Changing a minibinder against an SRPBCC domain-containing protein

The target is an SRPBCC domain-containing protein from Bacteroidota, shown here as what may be one domain of it: MNYTIFHSLNIRSSASKVYEAITDPKHLVNWWPLKCSGVPIVGQAYNFYFSSEYDWYGMVILANESEAFHIKMMDSDEDWKPTSFGFDLVDDGVKVQVDFWHTGWQDCNRHFKVTSFCWAVLLNGLKNYVEKGEIIAFEDRA

The starting design is a minibinder of 79 residues: LEEEKAALVAAQEAVQAVQQRVKKYYDGLLADENLSEEERAKIEEEWREINEVFDEILSPLAEALWELVKDEVKARDHR

Co-folded model of the target and the binder:
């Protein structure tokens, strides 16, 4: 089976600012991983560092400025390894509709369900970071 | 090794270029101000499904490239 997590949210900002927040490591570390490296160029790798035990890598499979950013997971945990996640952005001049998806999950297991909730919390953090400059301490993130 | 990396990147770029042209078609459909909410949602869902196919094509290319570069990437990140 192939299970997908979907979230959709609106961020009152420009697509360019949202795109920077989801692709620039200096922004990513304000709402998601503790440390991060990478550039949004197809064929390049991202590192998402959470701890010495959770030091994950992904490869960029799509990077269209202000429109889309998609990552295929590589070295990570067993449930995430076969997965991809991505952001698709639509800007109407007032707000950005962010369509988030995380697909390729082998099972709708407890980890899948917990991850779906964690993504919702993290995406709300992204929204607040972009809209208000709010930065939640890493230990308080999902 | 460098030839293999270049070929994989070129393949990814070619697929991305096709994907961008298909996306432009869908953007054109969505620019119609007369679309109902239902019509708009259907077009958006069609694009999402097609976009997923592009990601499925790109994933094995990315995996092959990762196998060629992973030691170098990891060495950089842990220095």
């Amino acid at each position: 089976m192939n299970y997908t997590i979907f979230h959709s949210l609106n961020i009152r900002s420009s697509a360019s600012k949202v795109y920077e927040a989801i692709t620039d490591p200096k922004h990513l570390v304000n709402w998601w991983p503790l440390k991060c490296s990478g550039v949004p160029i197809v064929g390049q790798a991202y590192n998402f560092y959470f701890s010495s035990e959770y030091d994950w890598y992904g490869m960029v499979i799509l990077a269209n400025e202000s429109e889309a950013f998609h990552i295929k997971m590589m070295d990570s945990d067993e449930d995430w390894k076969p997965t991809s996640f991505g952001f698709d952005l639509v800007d109407d001049g007032v707000k950005v509709q962010v369509d988030f998806w995380h697909t390729g999950w082998q099972d709708c297991n407890r980890h899948f369900k917990v991850t779906s909730f964690c993504w919702a919390v993290l995406l709300n953090g992204l929204k607040n970071y972009v809209e208000k400059g709010e930065i939640i301490a890493f230990e308080d993130r999902a | 090794l460098e030839e293999e990396k270049a070929a994989l990147v070129a393949a990814q770029e070619a697929v991305q270029a096709v994907q961008q042209r298909v996306k432009k078609y869908y953007d054109g459909l969505l620019a119609d101000e007369n679309l109902s909410e239902e019509e708009r949602a259907k077009i958006e869902e069609e694009w999402r499904e097609i976009n997923e196919v592009f990601d499925e094509i790109l994933s094995p290319l990315a995996e092959a490239l990762w196998e060629l570069v992973k030691d170098e990437v990891k060495a950089r990140d842990h220095r």

The site lies mostly on the target's strands. It offers nonpolar side chains, including Ala45, Tyr57, Met59, Ile61, Leu62, Met74 and the loop residue Val42, alongside polar Ser37, Asn47, Lys72 and Asp75. The binder meets it with two helices. Every structure and every effect on binding described here comes from computation, with no experiment behind it. Each mutant is built from the best design so far, the incumbent, and compared with it.

1. With lysine in place of Arg21 and arginine in place of His78, the predicted interaction is undisturbed. Position 21 makes no steady contact with either side chain. His78, at the binder's tail, hydrogen-bonds to target Asp55, whereas the arginine finds no lasting partner. That bond appears dispensable, and the starting design remains the incumbent.

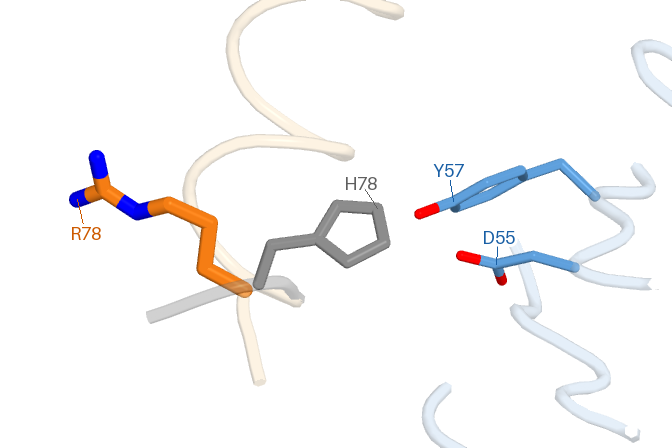
Arginine in place of His78 near target Asp55 and Tyr57, with the old side chain gray, the new one orange and target residues blue, as in all close-ups. Each close-up shows one of several predicted models, with close polar atoms joined by dashes; the discussion ignores those that don't recur across predictions.

2. The predicted consequence of lysine in place of Arg48 and glutamate in place of Asp77 is preserved binding. Arg48 only grazes target Phe6, and the lysine loses that touch. The longer acid at 77 keeps the hydrogen bond to target Ser37 and the packing on Asn47, but rests against Tyr57 instead of bonding to it. Neither replacement is kept.

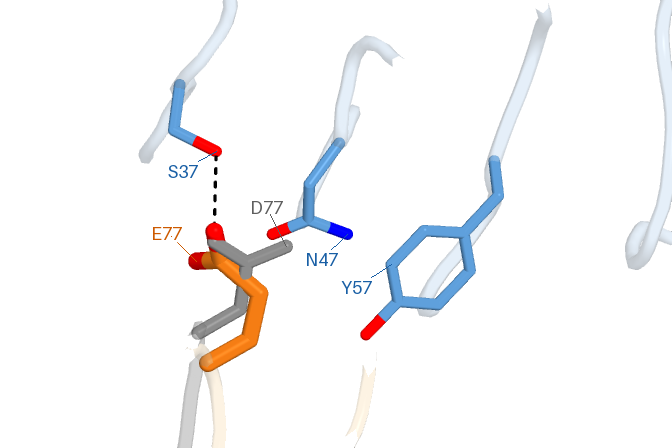
Glutamate in place of Asp77, with target Ser37, Asn47 and Tyr57.

3. The change is phenylalanine in place of Gln19 and glycine in place of Trp66, and the modelled hold on the target is far looser. Gln19 lies against target Leu62, while Trp66 covers target Ala45, Tyr57, Met59 and Met74 and hydrogen-bonds to Asp75. The mutant cannot be placed on the target with confidence. Glycine removes the whole ring and tends to destabilize helices, making it the likelier cause, though the two replacements are not separated.

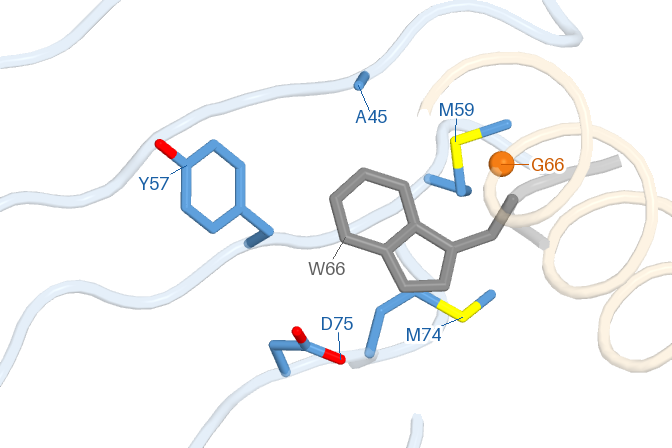
Glycine in place of Trp66, laid onto the earlier design's pose, with target Ala45, Tyr57, Met59, Met74 and Asp75.

4. Glutamine in place of Glu13 with arginine in place of Gln19, both in the first helix, is predicted to favor binding. Position 13 has no steady contact before or after, and the arginine packs on target Leu62 as the glutamine did. Binder Asp27 no longer sits near the like-charged target Glu67, and binder Lys23 stops packing on that glutamate but keeps its salt bridge. Less repulsion may help, although the contacts offer no clear explanation. This mutant becomes the incumbent.

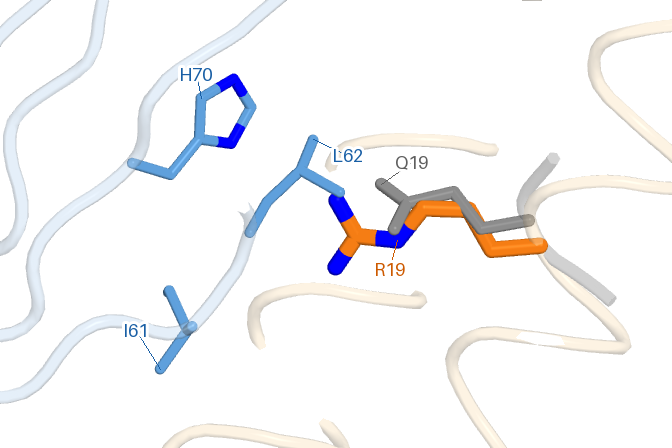
Arginine in place of Gln19, with target Ile61, Leu62 and His70.

5. Following aspartate in place of Arg19 and phenylalanine in place of Leu58, predicted binding is greatly reduced. The short aspartate hardly reaches target Leu62, while the phenylalanine packs on target Ile61 as the leucine did. Reversing the charge at 19, facing an acidic part of the target, could be costly, as could the added bulk at 58. The incumbent stands.

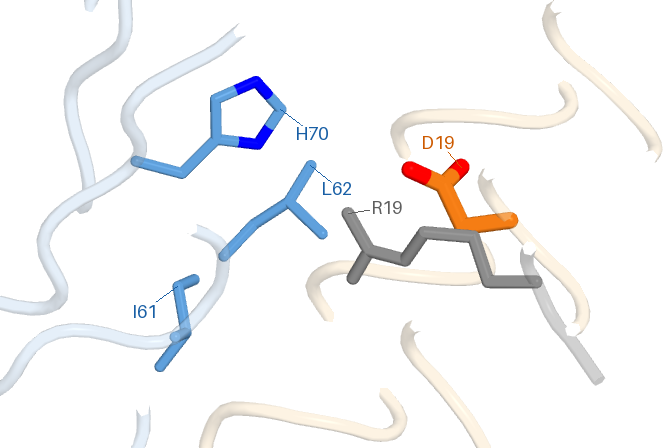
Aspartate in place of Arg19, with target Ile61, Leu62 and His70.

6. With aspartate in place of Ala62 and tyrosine in place of Asp77, the modelled interaction is severely undermined. Ala62, in the second helix, lightly touches target Met59, Ile61 and Met74; the aspartate lies against target Lys72 instead, and the binder shifts. Tyr77 trades hydrogen bonds to target Ser37 and Tyr57 for one to the Ala45 backbone, packing on Ser37, Gly38 and Asn47. A charge beside the nonpolar patch is a plausible culprit, but the tyrosine may contribute.

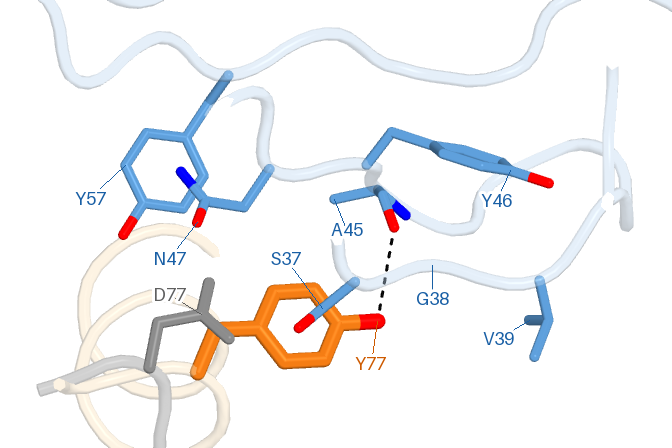
Tyrosine in place of Asp77, with target Ser37, Gly38, Ala45, Asn47 and Tyr57.

7. Histidine in place of Arg19 and valine in place of Trp66 have a large predicted consequence: weakened binding. The histidine loses target Leu62. Valine touches target Met59, Lys72 and Met74 but gives up Ala45, Tyr57 and the hydrogen bond to Asp75, and the pose moves. A small branched side chain probably cannot cover the surface that the ring does.

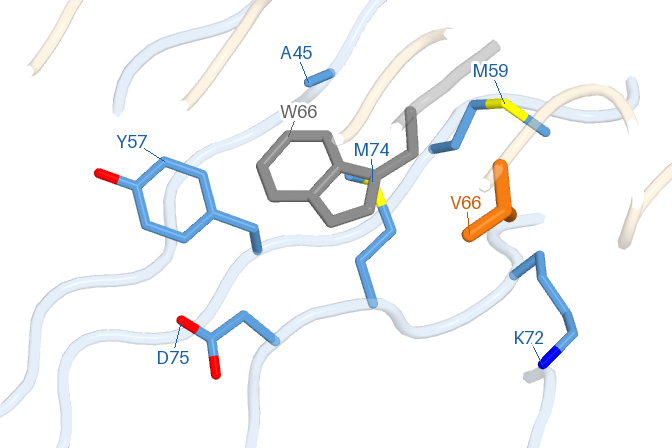
Valine in place of Trp66, with target Ala45, Tyr57, Met59, Lys72, Met74 and Asp75.

8. Here the change is aspartate in place of Glu52 and phenylalanine in place of Asp77, and the computed hold is neither tighter nor looser. Position 52 stays out of steady contact. Phe77 lies across target Ser37, Ala45, Tyr46, Asn47 and Tyr57, apparently making up in packing for the lost hydrogen bonds. The pair is not kept, but tolerance of a ring here points suspicion toward binder Asp62 in mutant 6.

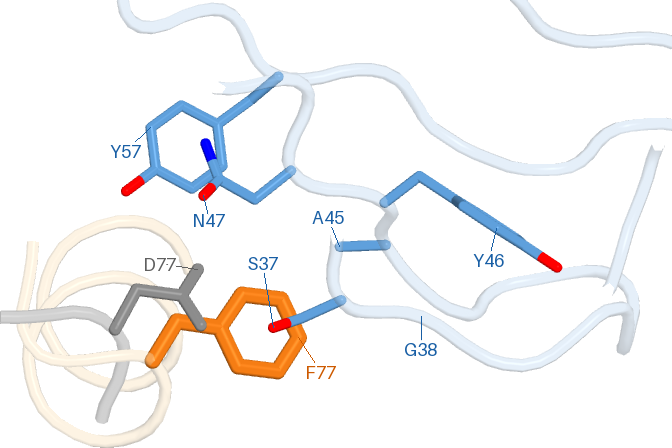
Phenylalanine in place of Asp77, with target Ser37, Ala45, Tyr46, Asn47 and Tyr57.

9. Glutamine in place of Ala41 with alanine in place of Ser59 has a neutral influence on predicted binding. Neither residue at 41 engages the target. Alanine at 59 packs on target Lys72 just as serine does, so the hydroxyl seems unnecessary. The incumbent is unchanged.

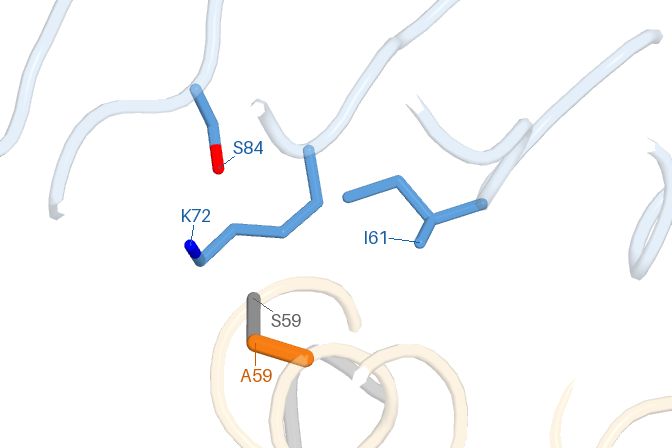
Alanine in place of Ser59, with target Ile61, Lys72 and Ser84.

10. Following glutamate in place of Lys23 and leucine in place of Ala62, predicted binding falls sharply. The charge reversal removes the salt bridge to target Glu67. Leucine meets target Lys72 instead of settling where the alanine sat, and binder Arg19, Gln20 and Asp55 lose contacts with target Leu62, Asn64 and Ile61, respectively. The larger side chain may prop the helices away from the surface, though the new acid could also hurt.

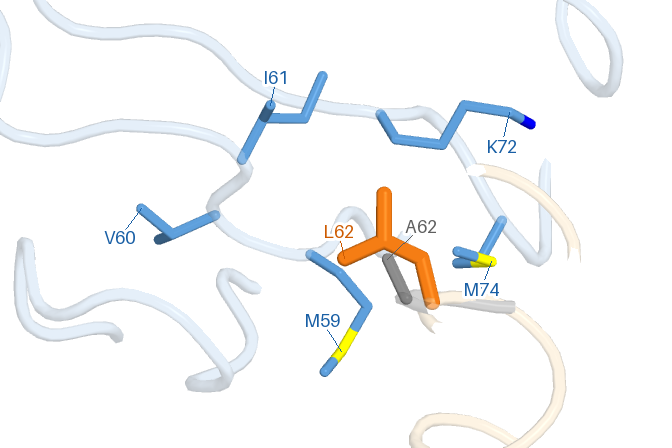
Leucine in place of Ala62, with target Met59, Ile61, Lys72 and Met74.

11. Due to asparagine in place of Lys23 and arginine in place of Lys74, the predicted interaction is undermined. Asparagine gives up the bridge to target Glu67. Arginine retains the salt bridge to target Asp75 and the packing on Tyr57, but no longer packs on the aspartate. Binder Asp55 also loses its hydrogen bond to target His70. The cost cannot be assigned to either replacement, and both are dropped.

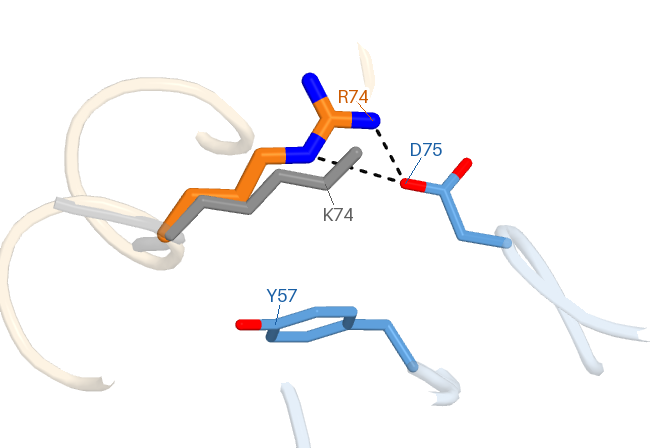
Arginine in place of Lys74, with target Tyr57 and Asp75.

12. The expected consequence of glutamine in place of Arg19 and tyrosine in place of Ala62 is greatly weakened binding. Glutamine makes no steady contact, and the tyrosine lies on target Ile61 and Lys72 while binder contacts with target Asn64 and Glu67 disappear. Glutamine at 19 merely restores the starting residue, so crowding at 62 looks the stronger explanation for so large a drop.

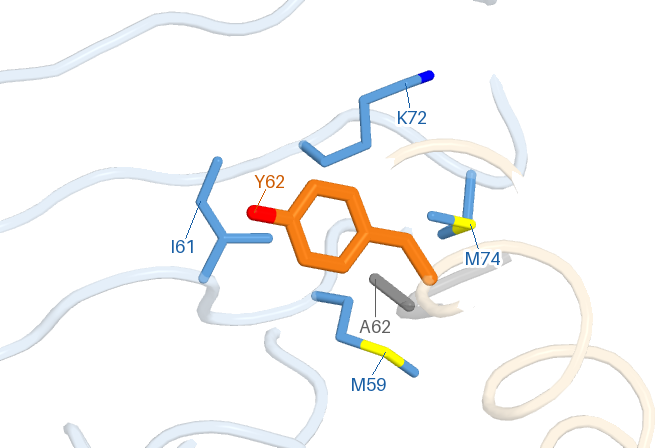
Tyrosine in place of Ala62, with target Met59, Ile61, Lys72 and Met74.

13. The change is tyrosine in place of Gln12 and threonine in place of Val15; the modelled hold is looser. Tyrosine keeps the glutamine's packing on target Val42, adds Gly43 and hydrogen-bonds to the Val60 backbone. Position 15 makes no steady contact either way. These contacts do not explain the loss, and they show that touching more of the target need not improve a design.

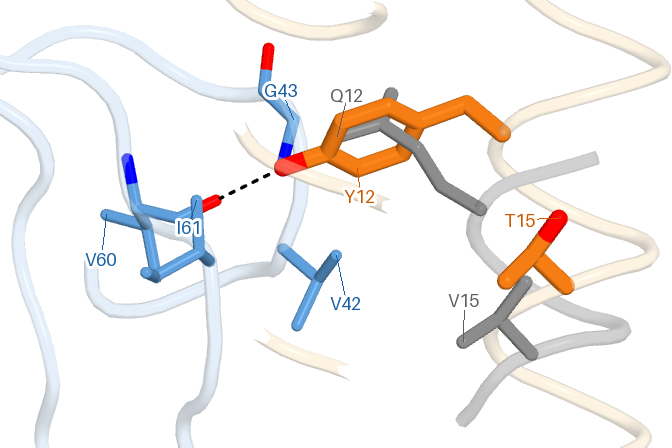
Tyrosine in place of Gln12 and threonine in place of Val15, with target Val42, Gly43, Val60 and Ile61.

14. Serine in place of Gln16 with tyrosine in place of Trp66 is computed to have a neutral influence on binding. The pose shifts, and position 16 moves from target Val42 to Leu62 and a hydrogen bond with the Ile61 backbone. Tyr66 misses target Ala45 but still packs on Tyr57, Met59 and Met74 and bonds to Asp75. An aromatic ring with a hydrogen-bond donor seems to supply what matters here. The incumbent stays.

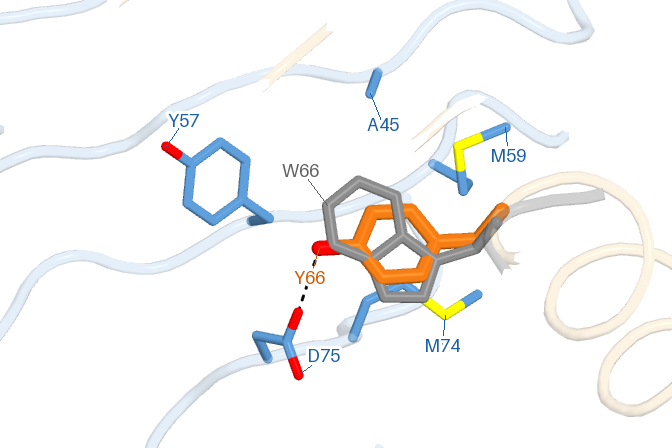
Tyrosine in place of Trp66, with target Ala45, Tyr57, Met59, Met74 and Asp75.

15. Following glutamate in place of Gln12 and asparagine in place of Gln20, predicted binding is unaltered. Glutamate rests on target Val42 like the similarly shaped glutamine. The shorter asparagine only brushes target Asn64, losing a hydrogen bond that seems to be worth little. Neither is carried forward.

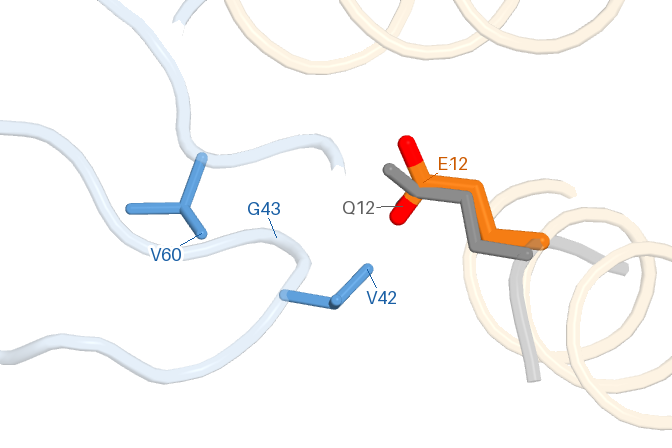
Glutamate in place of Gln12, with target Val42, Gly43 and Val60.

16. With phenylalanine in place of Ala62 and lysine in place of Trp66, the predicted interaction is badly undermined. The binder adopts a different pose, in which Phe62 occupies much of the tryptophan's old patch on target Ala45, Tyr57, Met59 and Met74. Lys66 packs on target Tyr57 and forms a salt bridge with Asp75. Covering the patch from another turn of the helix apparently cannot substitute for the original arrangement.

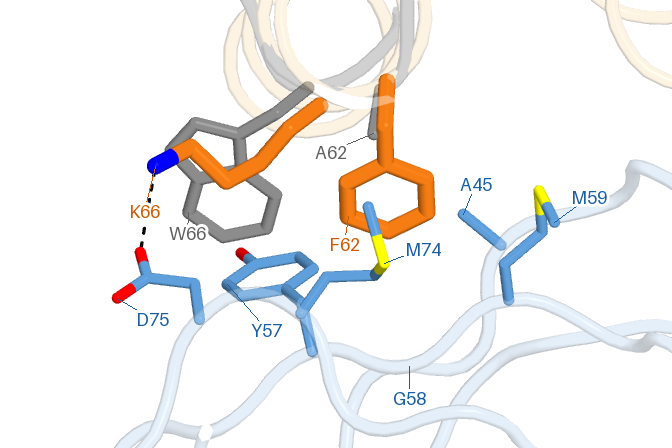
Lysine in place of Trp66 and phenylalanine in place of Ala62, with the old binder laid onto the new pose beside target Ala45, Tyr57, Met59, Met74 and Asp75.

17. The predicted consequence of isoleucine in place of Gln12 and proline in place of Glu37 is strengthened binding. Isoleucine extends the packing from target Val42 to Ile61, a good chemical match for both. The pose shifts: binder Gln13 reaches target Val42, Gln16 reaches Leu62 and Ala62 reaches Lys72, while Arg19, Gln20 and Lys23 lose their contacts. Position 37 has no steady target contact, but proline near the start of the second helix could steady the fold, so the credit stays with the pair. This is the new incumbent.

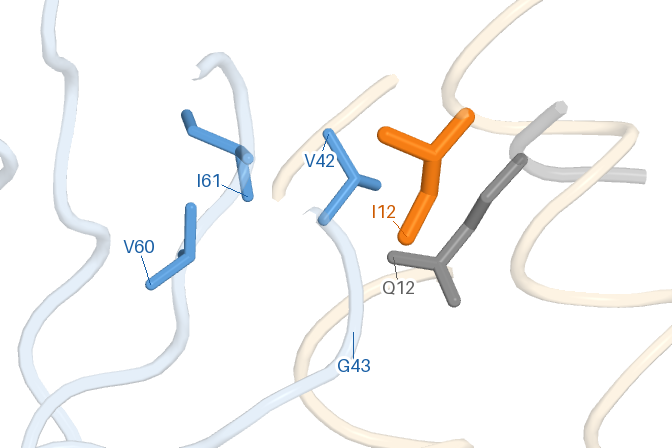
Isoleucine in place of Gln12, with target Val42, Gly43, Val60 and Ile61.

18. The change is arginine in place of Glu52 and valine in place of Ala62, leaving the modelled hold neither tighter nor looser. Both residues at 52 just skim target Asn2. Valine keeps target Lys72 and packs on Met59, Ile61 and Met74 too, while binder Ile12 loses target Ile61. In this pose there seems to be room for a compact branched residue, without net gain, and the incumbent remains.

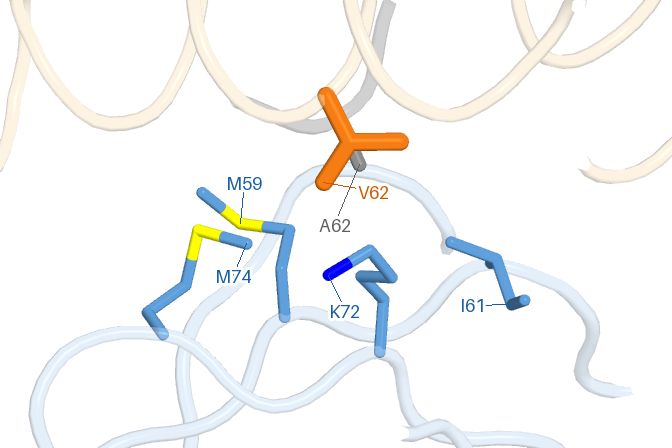
Valine in place of Ala62, with target Met59, Ile61, Lys72 and Met74.

19. Phenylalanine in place of Gln16 with tyrosine in place of Leu58 is predicted to disfavor binding. Phe16 packs on target Ile61 and Leu62 but cannot make the glutamine's hydrogen bond to the Ile61 backbone. Tyr58 sits on target Ile61, which the leucine only grazed, and bonds to Ser84. The lost backbone bond or crowding by two rings may outweigh these additions. The pair is discarded.

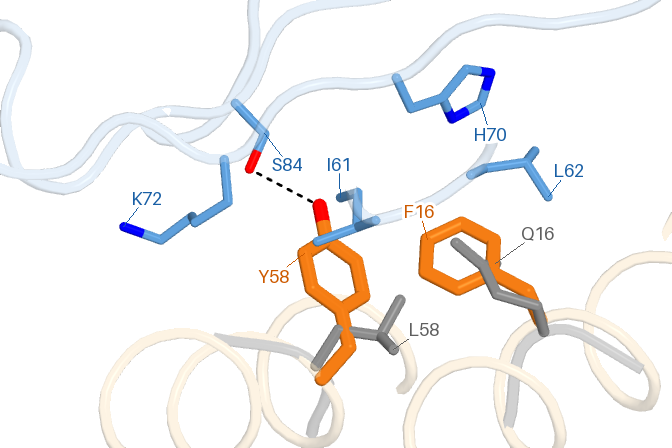
Phenylalanine in place of Gln16 and tyrosine in place of Leu58, with target Ile61, Leu62 and Ser84.

The best design overall is mutant 17, which carries Ile12, Gln13, Arg19 and Pro37. Its interface is confidently modelled, and its predicted binding is far better than that of the start.

Its sequence is: LEEEKAALVAAIQAVQAVRQRVKKYYDGLLADENLSPEERAKIEEEWREINEVFDEILSPLAEALWELVKDEVKARDHR

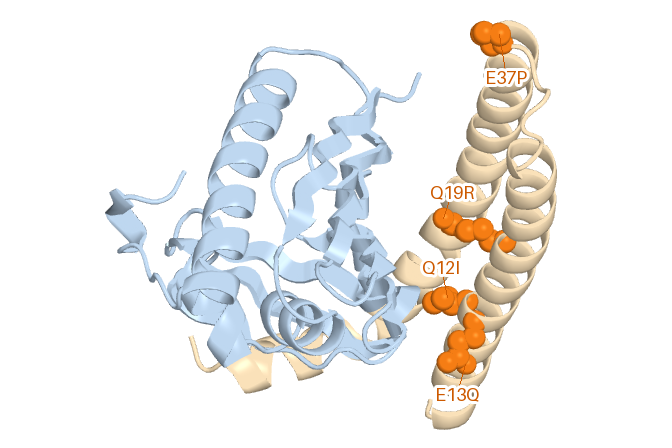
The final complex, with the target pale blue, the binder pale orange and side chains that differ from the start as orange spheres.

For this target, the predictions favor an aromatic hydrogen-bond donor at binder position 66, tryptophan or tyrosine, covering target Tyr57, Met59 and Met74 and reaching Asp75. They favor a small residue at binder position 62, alanine or valine. Around these, the best design packs Leu65 on target Gly43 and Met59, and Val73 on Ala45 and Tyr57, though neither position is varied. Binder Glu63 and Lys74 form salt bridges with target Lys72 and Asp75, respectively.

In the first helix, the favored arrangement has isoleucine at 12 against target Val42 and Ile61, and a polar residue at 16 that can bond to the Ile61 backbone. Binder position 77 accepts an acid or phenylalanine, and 59 accepts serine or alanine. The contacts of binder Gln20, Lys23 and His78 appear expendable.

The predictions argue against glycine, valine or lysine at 66, and aspartate, leucine or a ring at 62. Rings at 12, 16 and 58 and acids at 19 and 23 also appear only in poorer mutants. Since every replacement is tested with a partner, the lessons that recur, at binder positions 62 and 66, are the firmest.